Target, a DUF1491 family protein from Ahrensia: MARLASSIVVAAITRMASLHNGAAYIRRRGTEGAGAIFITLYDAETRSYALYEPVPQSIASDEEIDRDSRAFSLLEEGKTDMDLNDRFTREERFDPDFWVVDIEGVSAEILKETILIV

Starting minibinder: QLERFSKLSSEDKEILSELAEEAVEYIQKEKLSPEEADEVIDELQDLSFALLRPSFKSASSELSDEESRRAFRAFFQQYFLFLVLDRSR

Structure prediction before any mutation:
């Protein structure tokens, strides 16, 4: 089963942020085709980040998500930039091919409407 | 259907075009089979609808989310074909 390249998904997320008067930055560039994608969302009120991890397509399709959609789930909240850097340094030991996209200026509500958060 | 999508901003349409071009380039570079290409295009279609859903909701009052998704799918398939034919020139 072929999937849309991760680089194209990241590009779409970046354009989504721009459409909603926010910004997205590639904190870490991964492998074009199959790299896992992590998303961070900055919360200006708490001055901290939420971290979203990818959900496997097979699990995401069980209830509310069709097989052609990418899904993400909230993994952690209240993280500092340093906490995130430490987390991604540890992730590199398991998977050197992943992407990290930082989003700011977009509400969690908009994020949930434009990407599938479970 | 066509009326609904004529209301998409030029920015929205430009984003769709850019993503579609990237997908076509990826399909060609990886030499995907027709079945594999269809899978990639289906995912792009769903991603594109999700990306534009908030803009779409703010501009539309008459269709349910399911009706909007169906209409977008039809529009996207025509739009994607147009982009492919235009590139072949």
């Amino acid at each position: 089963m072929a999937r849309l390249a991760s680089s194209i998904v990241v590009a779409a997320i970046t354009r989504m942020a721009s459409l909603h008067n926010g910004a997205a930055y590639i904190r870490r560039r991964g492998t074009e085709g199959a790299g896992a994608i992590f998303i961070t969302l900055y919360d200006a009120e708490t001055r901290s980040y939420a971290l979203y991890e990818p959900v496997p397509q097979s699990i995401a399709s069980d209830e509310e998500i069709d097989r052609d959609s990418r899904a993400f789930s909230l993994l952690e909240e209240g993280k500092t930039d340093m906490d995130l850097n430490d987390r991604f340094t540890r992730e590199e030991r398991f998977d050197p091919d992943f992407w990290v996209v930082d989003i700011e200026g977009v509400s969690a509500e908009i994020l949930k409407e434009t990407i599938l958060i479970v | 259907q066509l009326e609904r999508f004529s209301k998409l901003s030029s920015e929205d349409k430009e984003i769709l075009s850019e993503l579609a071009e990237e997908a076509v380039e990826y399909i060609q570079k990886e030499k995907l089979s027709p079945e594999e290409a269809d899978e990639v295009i289906d995912e792009l279609q769903d991603l594109s609808f999700a990306l534009l859903r908030p803009s779409f909701k703010s501009a539309s009052s008459e269709l349910s989310d399911e009706e909007s998704r169906r209409a977008f799918r039809a529009f996207f398939q025509q739009y994607f074909l147009f982009l492919v034919l235009d590139r072949s020139r």

None of these binders was made or assayed; all structures and effects on binding are predictions.

## Variant 1

The starting design served as the reference, the best binder so far. Its L19, in helix 2, rested against target A11 and A12. The L19→Q mutation decreased predicted affinity. Glutamine only grazed target A12 and R15, probably because a polar amide was a poor partner for the alanine methyl groups.

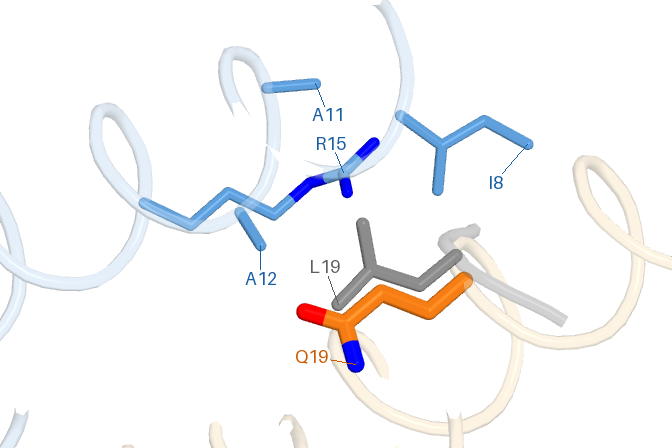
L19→Q beside target I8, A11, A12 and R15, with the old side chain gray, the new one orange and target residues blue. Only one of the repeated predictions is pictured each time, with dashes for its possible hydrogen bonds; the text goes by what most predictions agree on, which may be fewer bonds.

## Variant 2

Binder A50, in helix 3, lay against target T114. The predicted outcome of A50→I was a loss of binding. Isoleucine still touched T114, but binder R53 lost its hydrogen bond to the backbone of target E113. The branched side chain may have nudged the neighboring surfaces apart.

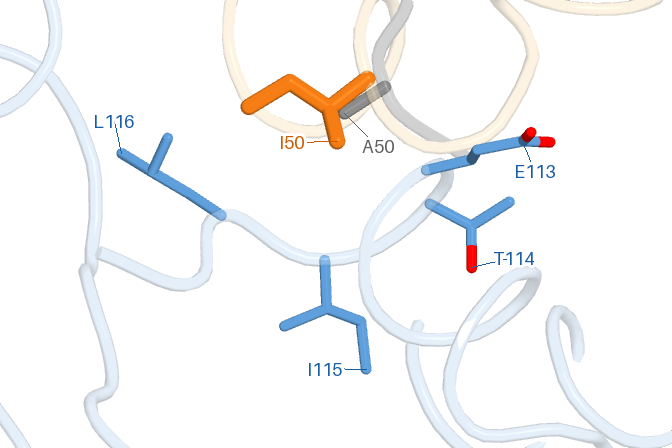
A50→I with target E113, T114, I115 and L116.

## Variant 3

This variant carried E22→R + E43→D + L44→F + D46→E. In helix 2, E22 had touched target I8. In helix 3, E43 had formed salt bridges with target R3 and R70 and a hydrogen bond to the L4 backbone, L44 had contacted L4, and D46 had sat near the like charges of target D66 and D68.

Predicted binding declined. The new residues at 22, 43 and 44 kept their predecessors' partners, while E46 lay against target D68. With so much preserved, the contacts offered no clear explanation.

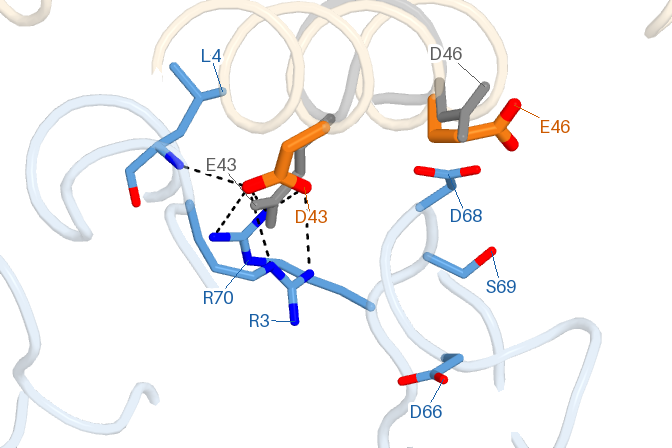
E43→D and D46→E with target R3, L4, D66, D68, S69 and R70.

## Variant 4

Next came D12→E + L19→I + L47→M + L51→R. Binder D12 had brushed target L19, and binder L19 had covered target A11 and A12. In helix 3, L47 had met target V9 and A12, and L51 target M16.

With these installed, the design was predicted to be an inferior binder. It adopted a different pose in which none of the new residues held a lasting contact. Altering several leucines together plausibly disrupted the nonpolar face, although no single mutation could be blamed.

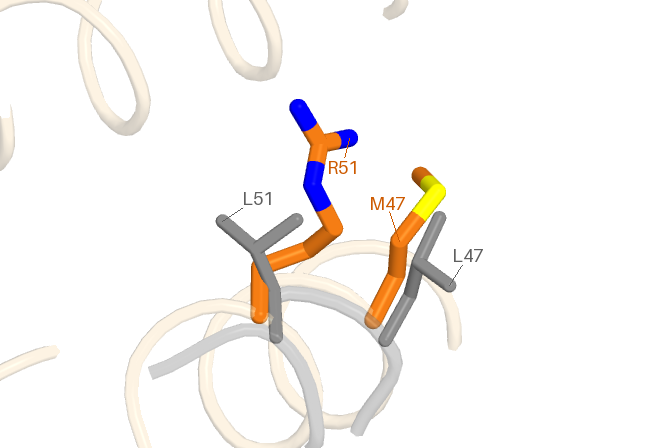
L51→R and L47→M, with the old binder overlaid on the new pose and no target residue near enough to draw.

## Variant 5

Binder E43 paired with target R3 and R70 and hydrogen-bonded to the L4 backbone. The E43→R mutation sharply decreased predicted affinity, and the complex could no longer be modelled reliably. Charge reversal was the likely cause, since it put an arginine where the target's own arginines would repel it.

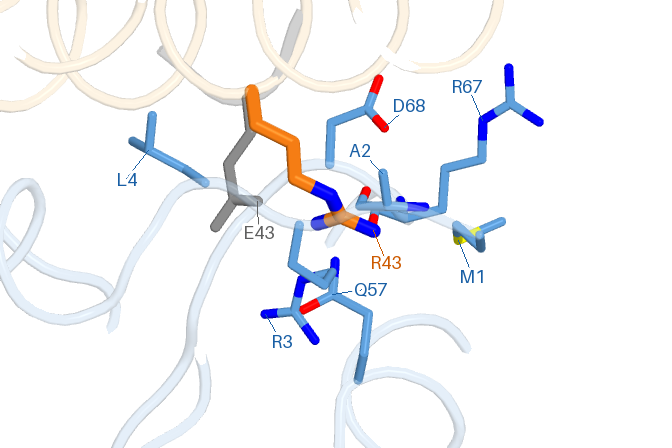
E43→R overlaid on the earlier pose, with target residues including R3, L4, R67 and D68.

## Variant 6

The mutations were L19→W + A23→F + L44→F + P54→Q. Binder L19 had contacted target A11 and A12, and A23, a turn along the helix, had skimmed L4 and I8. L44 had touched target L4, and P54 target H20 and T114.

The predicted outcome was a large loss, with no dependable binding arrangement. The added aromatic rings may have overcrowded the interface, but their effects could not be separated from the removal of proline.

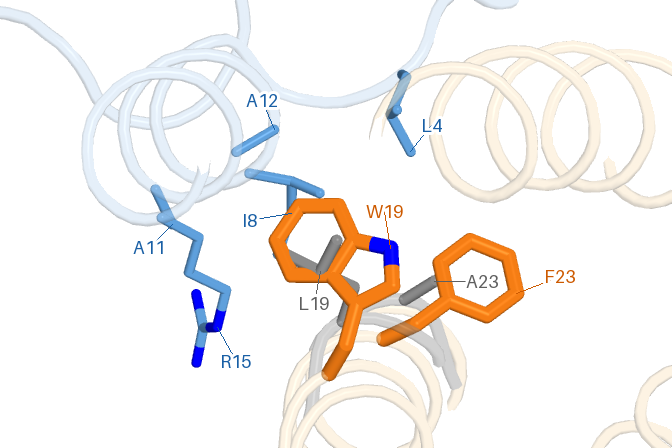
L19→W and A23→F with target L4, I8, A11, A12 and R15.

## Variant 7

Binder Y26, in helix 2, leaned on target A5. With Y26→Q, predicted binding improved. Glutamine touched target L4 and A5 and hydrogen-bonded to the backbone of R3 and A5. Its flexible amide, able to both donate and accept hydrogen bonds, apparently suited the exposed main chain of this loop better than the ring had. This variant became the reference.

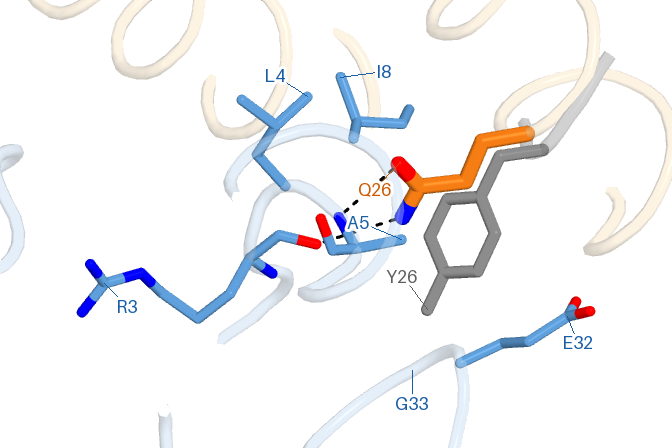
Y26→Q with target R3, L4, A5, I8, E32 and G33.

## Variant 8

This variant combined Q26→M + V40→W + E43→Q + L52→M. Binder Q26 had bonded to the backbone of target R3 and A5, and V40, in helix 3, had lain along target A2, R3 and L4. E43 had paired with target R3 and R70, while L52 had grazed target L19.

The result was predicted to be an inferior binder. W40 additionally reached target A5 and bonded to the R3 backbone, and M52 remained marginal. However, M26 touched only target I8, which binder E22 no longer contacted, and Q43 kept backbone bonds but no salt bridges. The lost polar interactions probably outweighed the tryptophan's larger footprint.

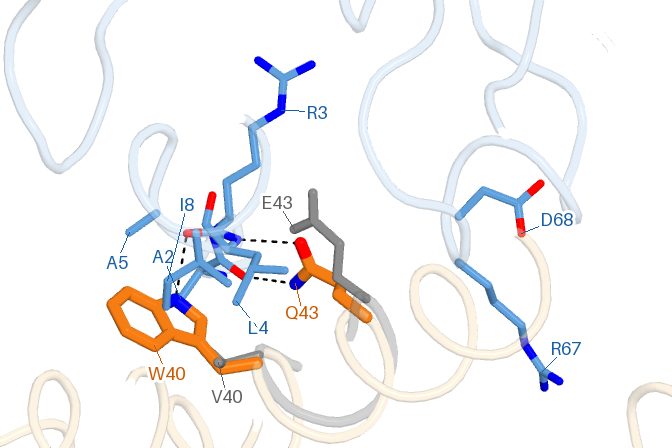
E43→Q and V40→W with target residues including A2, R3, L4 and A5.

## Variant 9

The set I15→V + Q26→E + L47→V + L51→V altered both interface helices. Binder I15 had touched target R15 and L19, and Q26 the backbone of R3 and A5. L47 had met target V9 and A12, and L51 target M16.

These mutations decreased predicted affinity. V15 kept its partners, and V51 touched target A12 as well as M16. E26 retained the bond to A5 but lost that to R3, consistent with a carboxylate's inability to donate hydrogen bonds. V47 contacted target L4 instead of V9 and A12. Either of these last changes could have contributed.

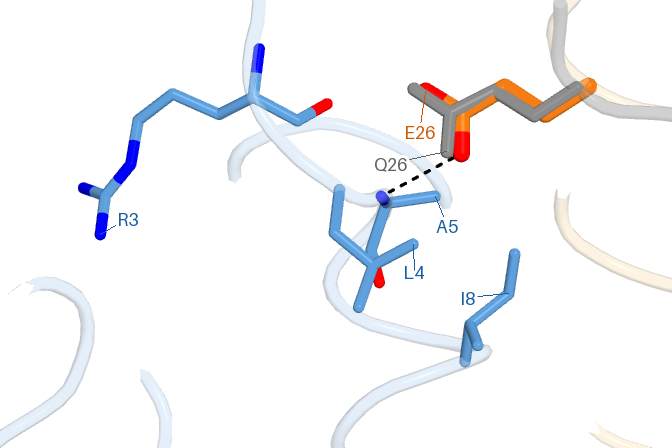
Q26→E with target R3, L4, A5 and I8.

## Variant 10

L51→R, previously part of variant 4, was now made alone, replacing the leucine beside target M16. The predicted outcome was a severe loss, and no trustworthy complex emerged. A long, charged side chain was probably hard to accommodate against this nonpolar stretch of target helix.

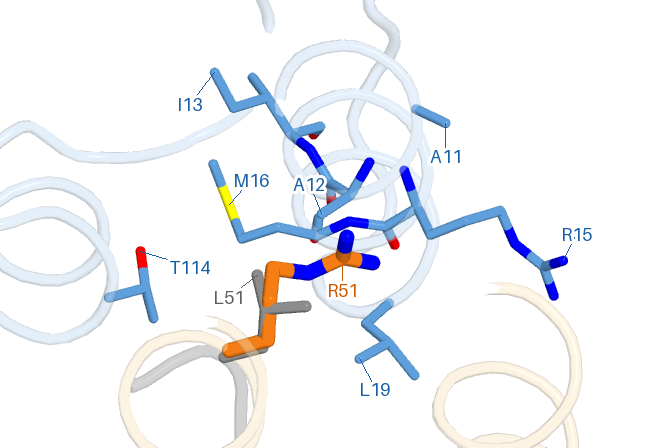
L51→R overlaid on the earlier pose, with target residues including A12, R15, M16 and L19.

## Variant 11

The binder received Q26→Y + E43→N + L44→V + A50→Y. Q26 had bonded to the target's N-terminal backbone, E43 had paired with target R3 and R70, L44 had touched target L4, and A50 target T114.

Predicted binding declined steeply, leaving the binder's placement uncertain. The set reversed the gain of variant 7, removed the charge at 43 and added bulk at 50, so several penalties may have accumulated.

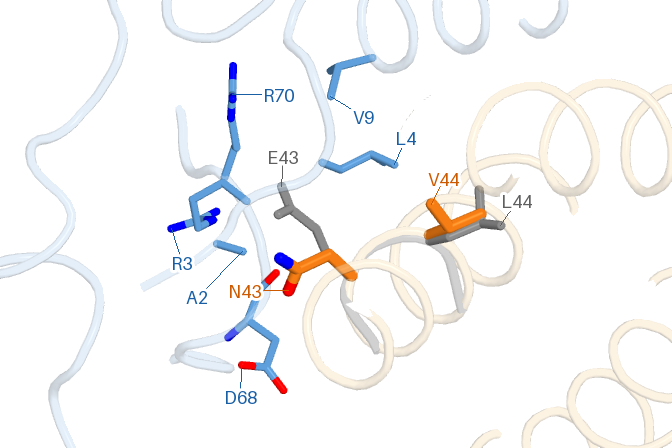
E43→N and L44→V overlaid on the earlier pose, with target A2, R3, L4, V9, D68 and R70.

## Variant 12

Binder I15, in helix 2, rested on target R15 and L19. With I15→V alone, the design was predicted to be a roughly equivalent binder. Valine preserved both contacts, and binder P54 additionally met target I110. The extra carbon of isoleucine seemed dispensable, which made this mutation an unlikely cause of the decline in variant 9. The reference was unchanged.

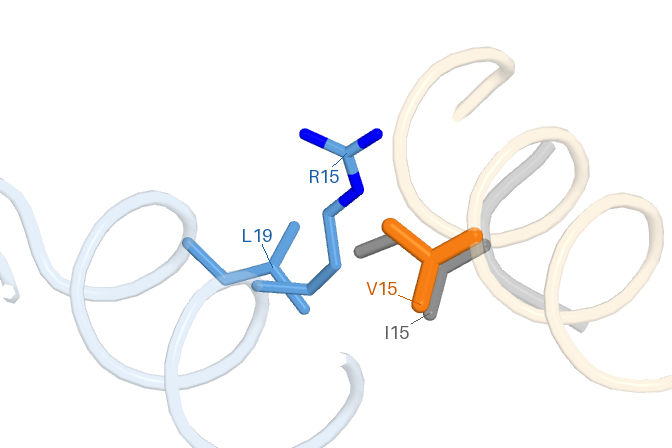
I15→V with target R15 and L19.

## Variant 13

Binder D46 sat close to the acidic target residues D66 and D68. The D46→A mutation did not appreciably alter predicted affinity. Alanine lay against D68 without the charge clash, suggesting that the repulsion had cost little, perhaps because water screened it. The reference kept its aspartate.

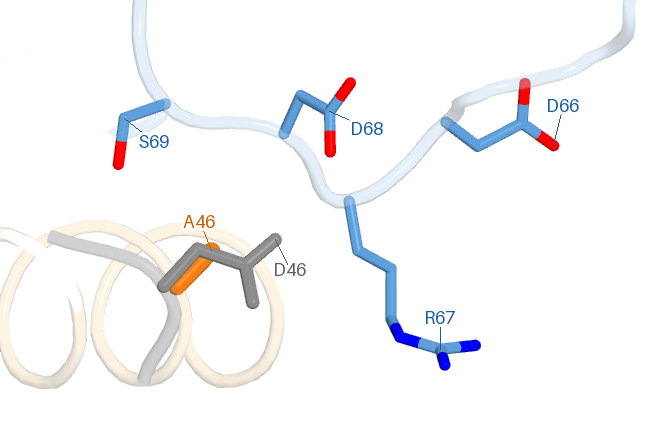
D46→A with target D66, R67, D68 and S69.

## Variant 14

This variant introduced A50→D + L51→V + S64→T + R69→E. Binder A50 had touched target T114, and L51 target M16. Neither S64, in a loop, nor R69, in helix 4, had made persistent contact.

The predicted outcome was an improvement. D50 kept T114 and formed a salt bridge with target R67, while V51 contacted target A12 and M16. T64 stayed clear of the target, and E69 just reached R67. Binder D46 also paired with R67 and was no longer near D66, and binder E43 gained contact with target S69.

The acids gathered around R67 offered a plausible explanation, although none of these mutations was tested alone. All four were carried into the new reference.

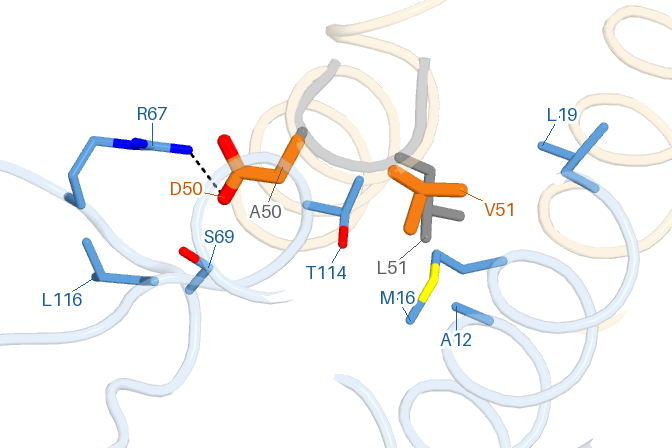
L51→V and A50→D with target residues including A12, M16, R67 and T114.

## Variant 15

R89, at the binder's C-terminus, had no lasting target contact. With R89→Q, predicted binding was essentially unchanged. Glutamine likewise stayed off the interface, and the loss of a contact between binder L32 and target A2 had no evident cost. The mutation was not retained.

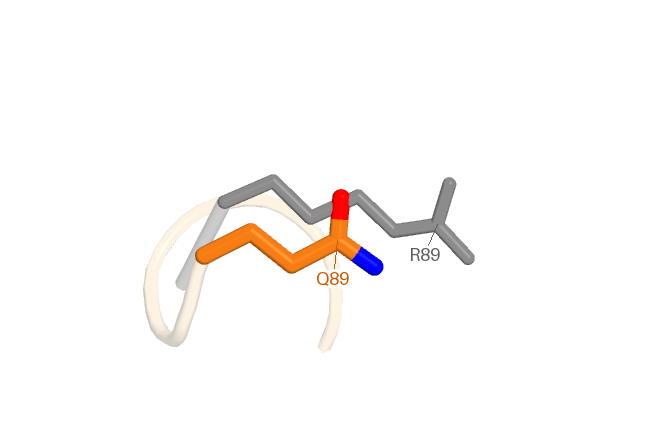
R89→Q, with no target residue close enough to draw.

## Variant 16

The mutations were Q26→L + K29→R + L32→M + R53→E. Binder Q26 had bonded to the backbone of target R3 and A5, K29 had paired with target E32, and the loop residue L32 had touched target A2. R53 had bonded to the backbone of target E113 while lying near the like charge of R67.

This design was predicted to be a far inferior binder. It took another pose, in which the M32 backbone bonded to target S7 and the other new residues found no stable partners. Losing polar anchors at both ends of the interface may have dislodged it.

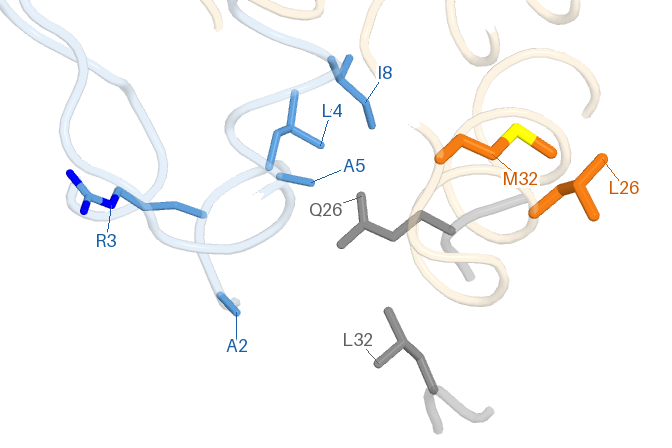
Q26→L and L32→M with target A2, R3, L4, A5 and I8.

## Variant 17

I15→V was made again, now in the reference from variant 14, where isoleucine still touched target R15 and L19. It left predicted affinity about the same. Valine again maintained both contacts, indicating that either branched side chain sufficed. The reference retained isoleucine.

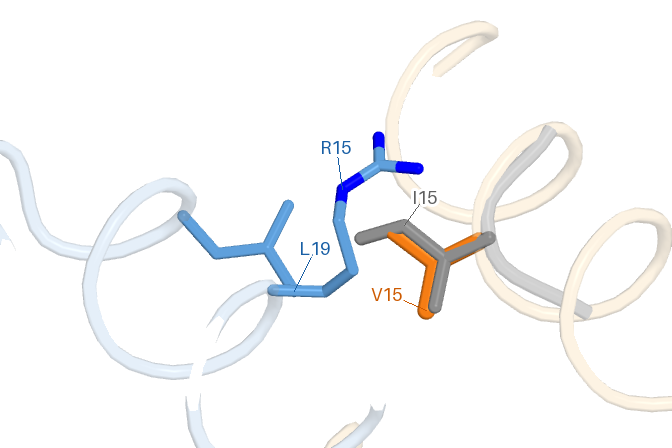
I15→V beside target R15 and L19.

## Variant 18

This variant carried Q26→V + D42→N + D50→E + V51→F. Binder Q26 had bonded to the target's N-terminal backbone, and D42 had sat near the like charge of target D68. D50 had engaged target R67 and T114, and V51 target A12 and M16.

The predicted outcome was a large loss. The binder shifted to a different pose, with N42 hydrogen-bonding to target R15 and the other new residues out of sustained contact. Removing the amide at 26 and enlarging positions 50 and 51 could each have disturbed the fit.

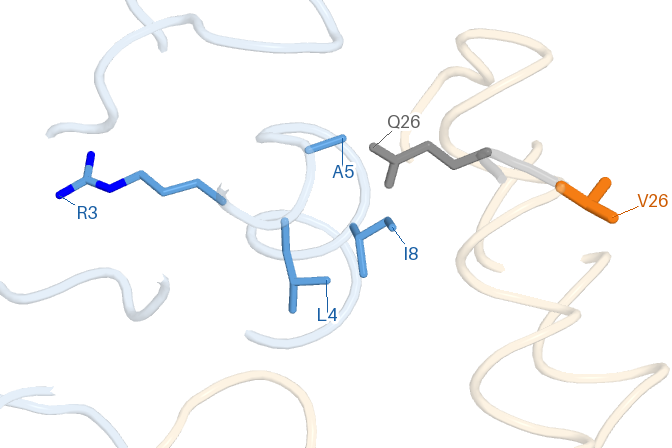
Q26→V with target R3, L4, A5 and I8.

## The final design

The best design was variant 14, which differed from the start by Y26→Q + A50→D + L51→V + S64→T + R69→E. Its interface was modelled with confidence, and it was predicted to bind far better than the starting binder.

Final sequence: QLERFSKLSSEDKEILSELAEEAVEQIQKEKLSPEEADEVIDELQDLSFDVLRPSFKSASSELTDEESERAFRAFFQQYFLFLVLDRSR

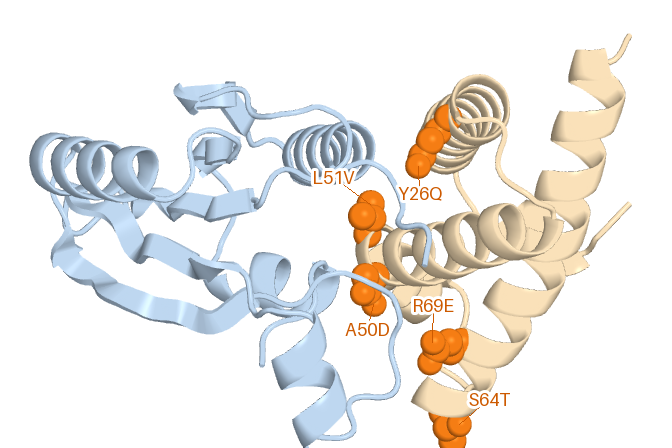
The final complex, with the target pale blue, the binder pale orange and side chains that differ from the start shown as orange spheres.

Against the target's helix, the predictions favored aliphatic side chains of modest size: isoleucine or valine at binder position 15, leucine at 19 and 47, and valine or leucine at 51. Together these covered target V9, A11, A12, R15, M16 and L19. Glutamine at 19 and arginine at 51 were each unfavorable alone, and aromatic residues at either position appeared only in combinations that fared much worse.

The target's loops called for polar partners. The predictions favored glutamine at binder 26, bonded to the backbone of target R3 and A5, and glutamate at 43, paired with target R3 and R70. Every variant that replaced either fared worse, though usually with other mutations present, and reversing the charge at 43 was especially damaging. The best design also placed aspartates at 46 and 50 beside target R67, with binder R53 bonded to the backbone of target E113. Larger residues at 50 were best avoided, with the clearest evidence coming from isoleucine. Overall, the predictions favored a compact nonpolar center, an amide facing exposed backbone, and acids facing target R3, R67 and R70.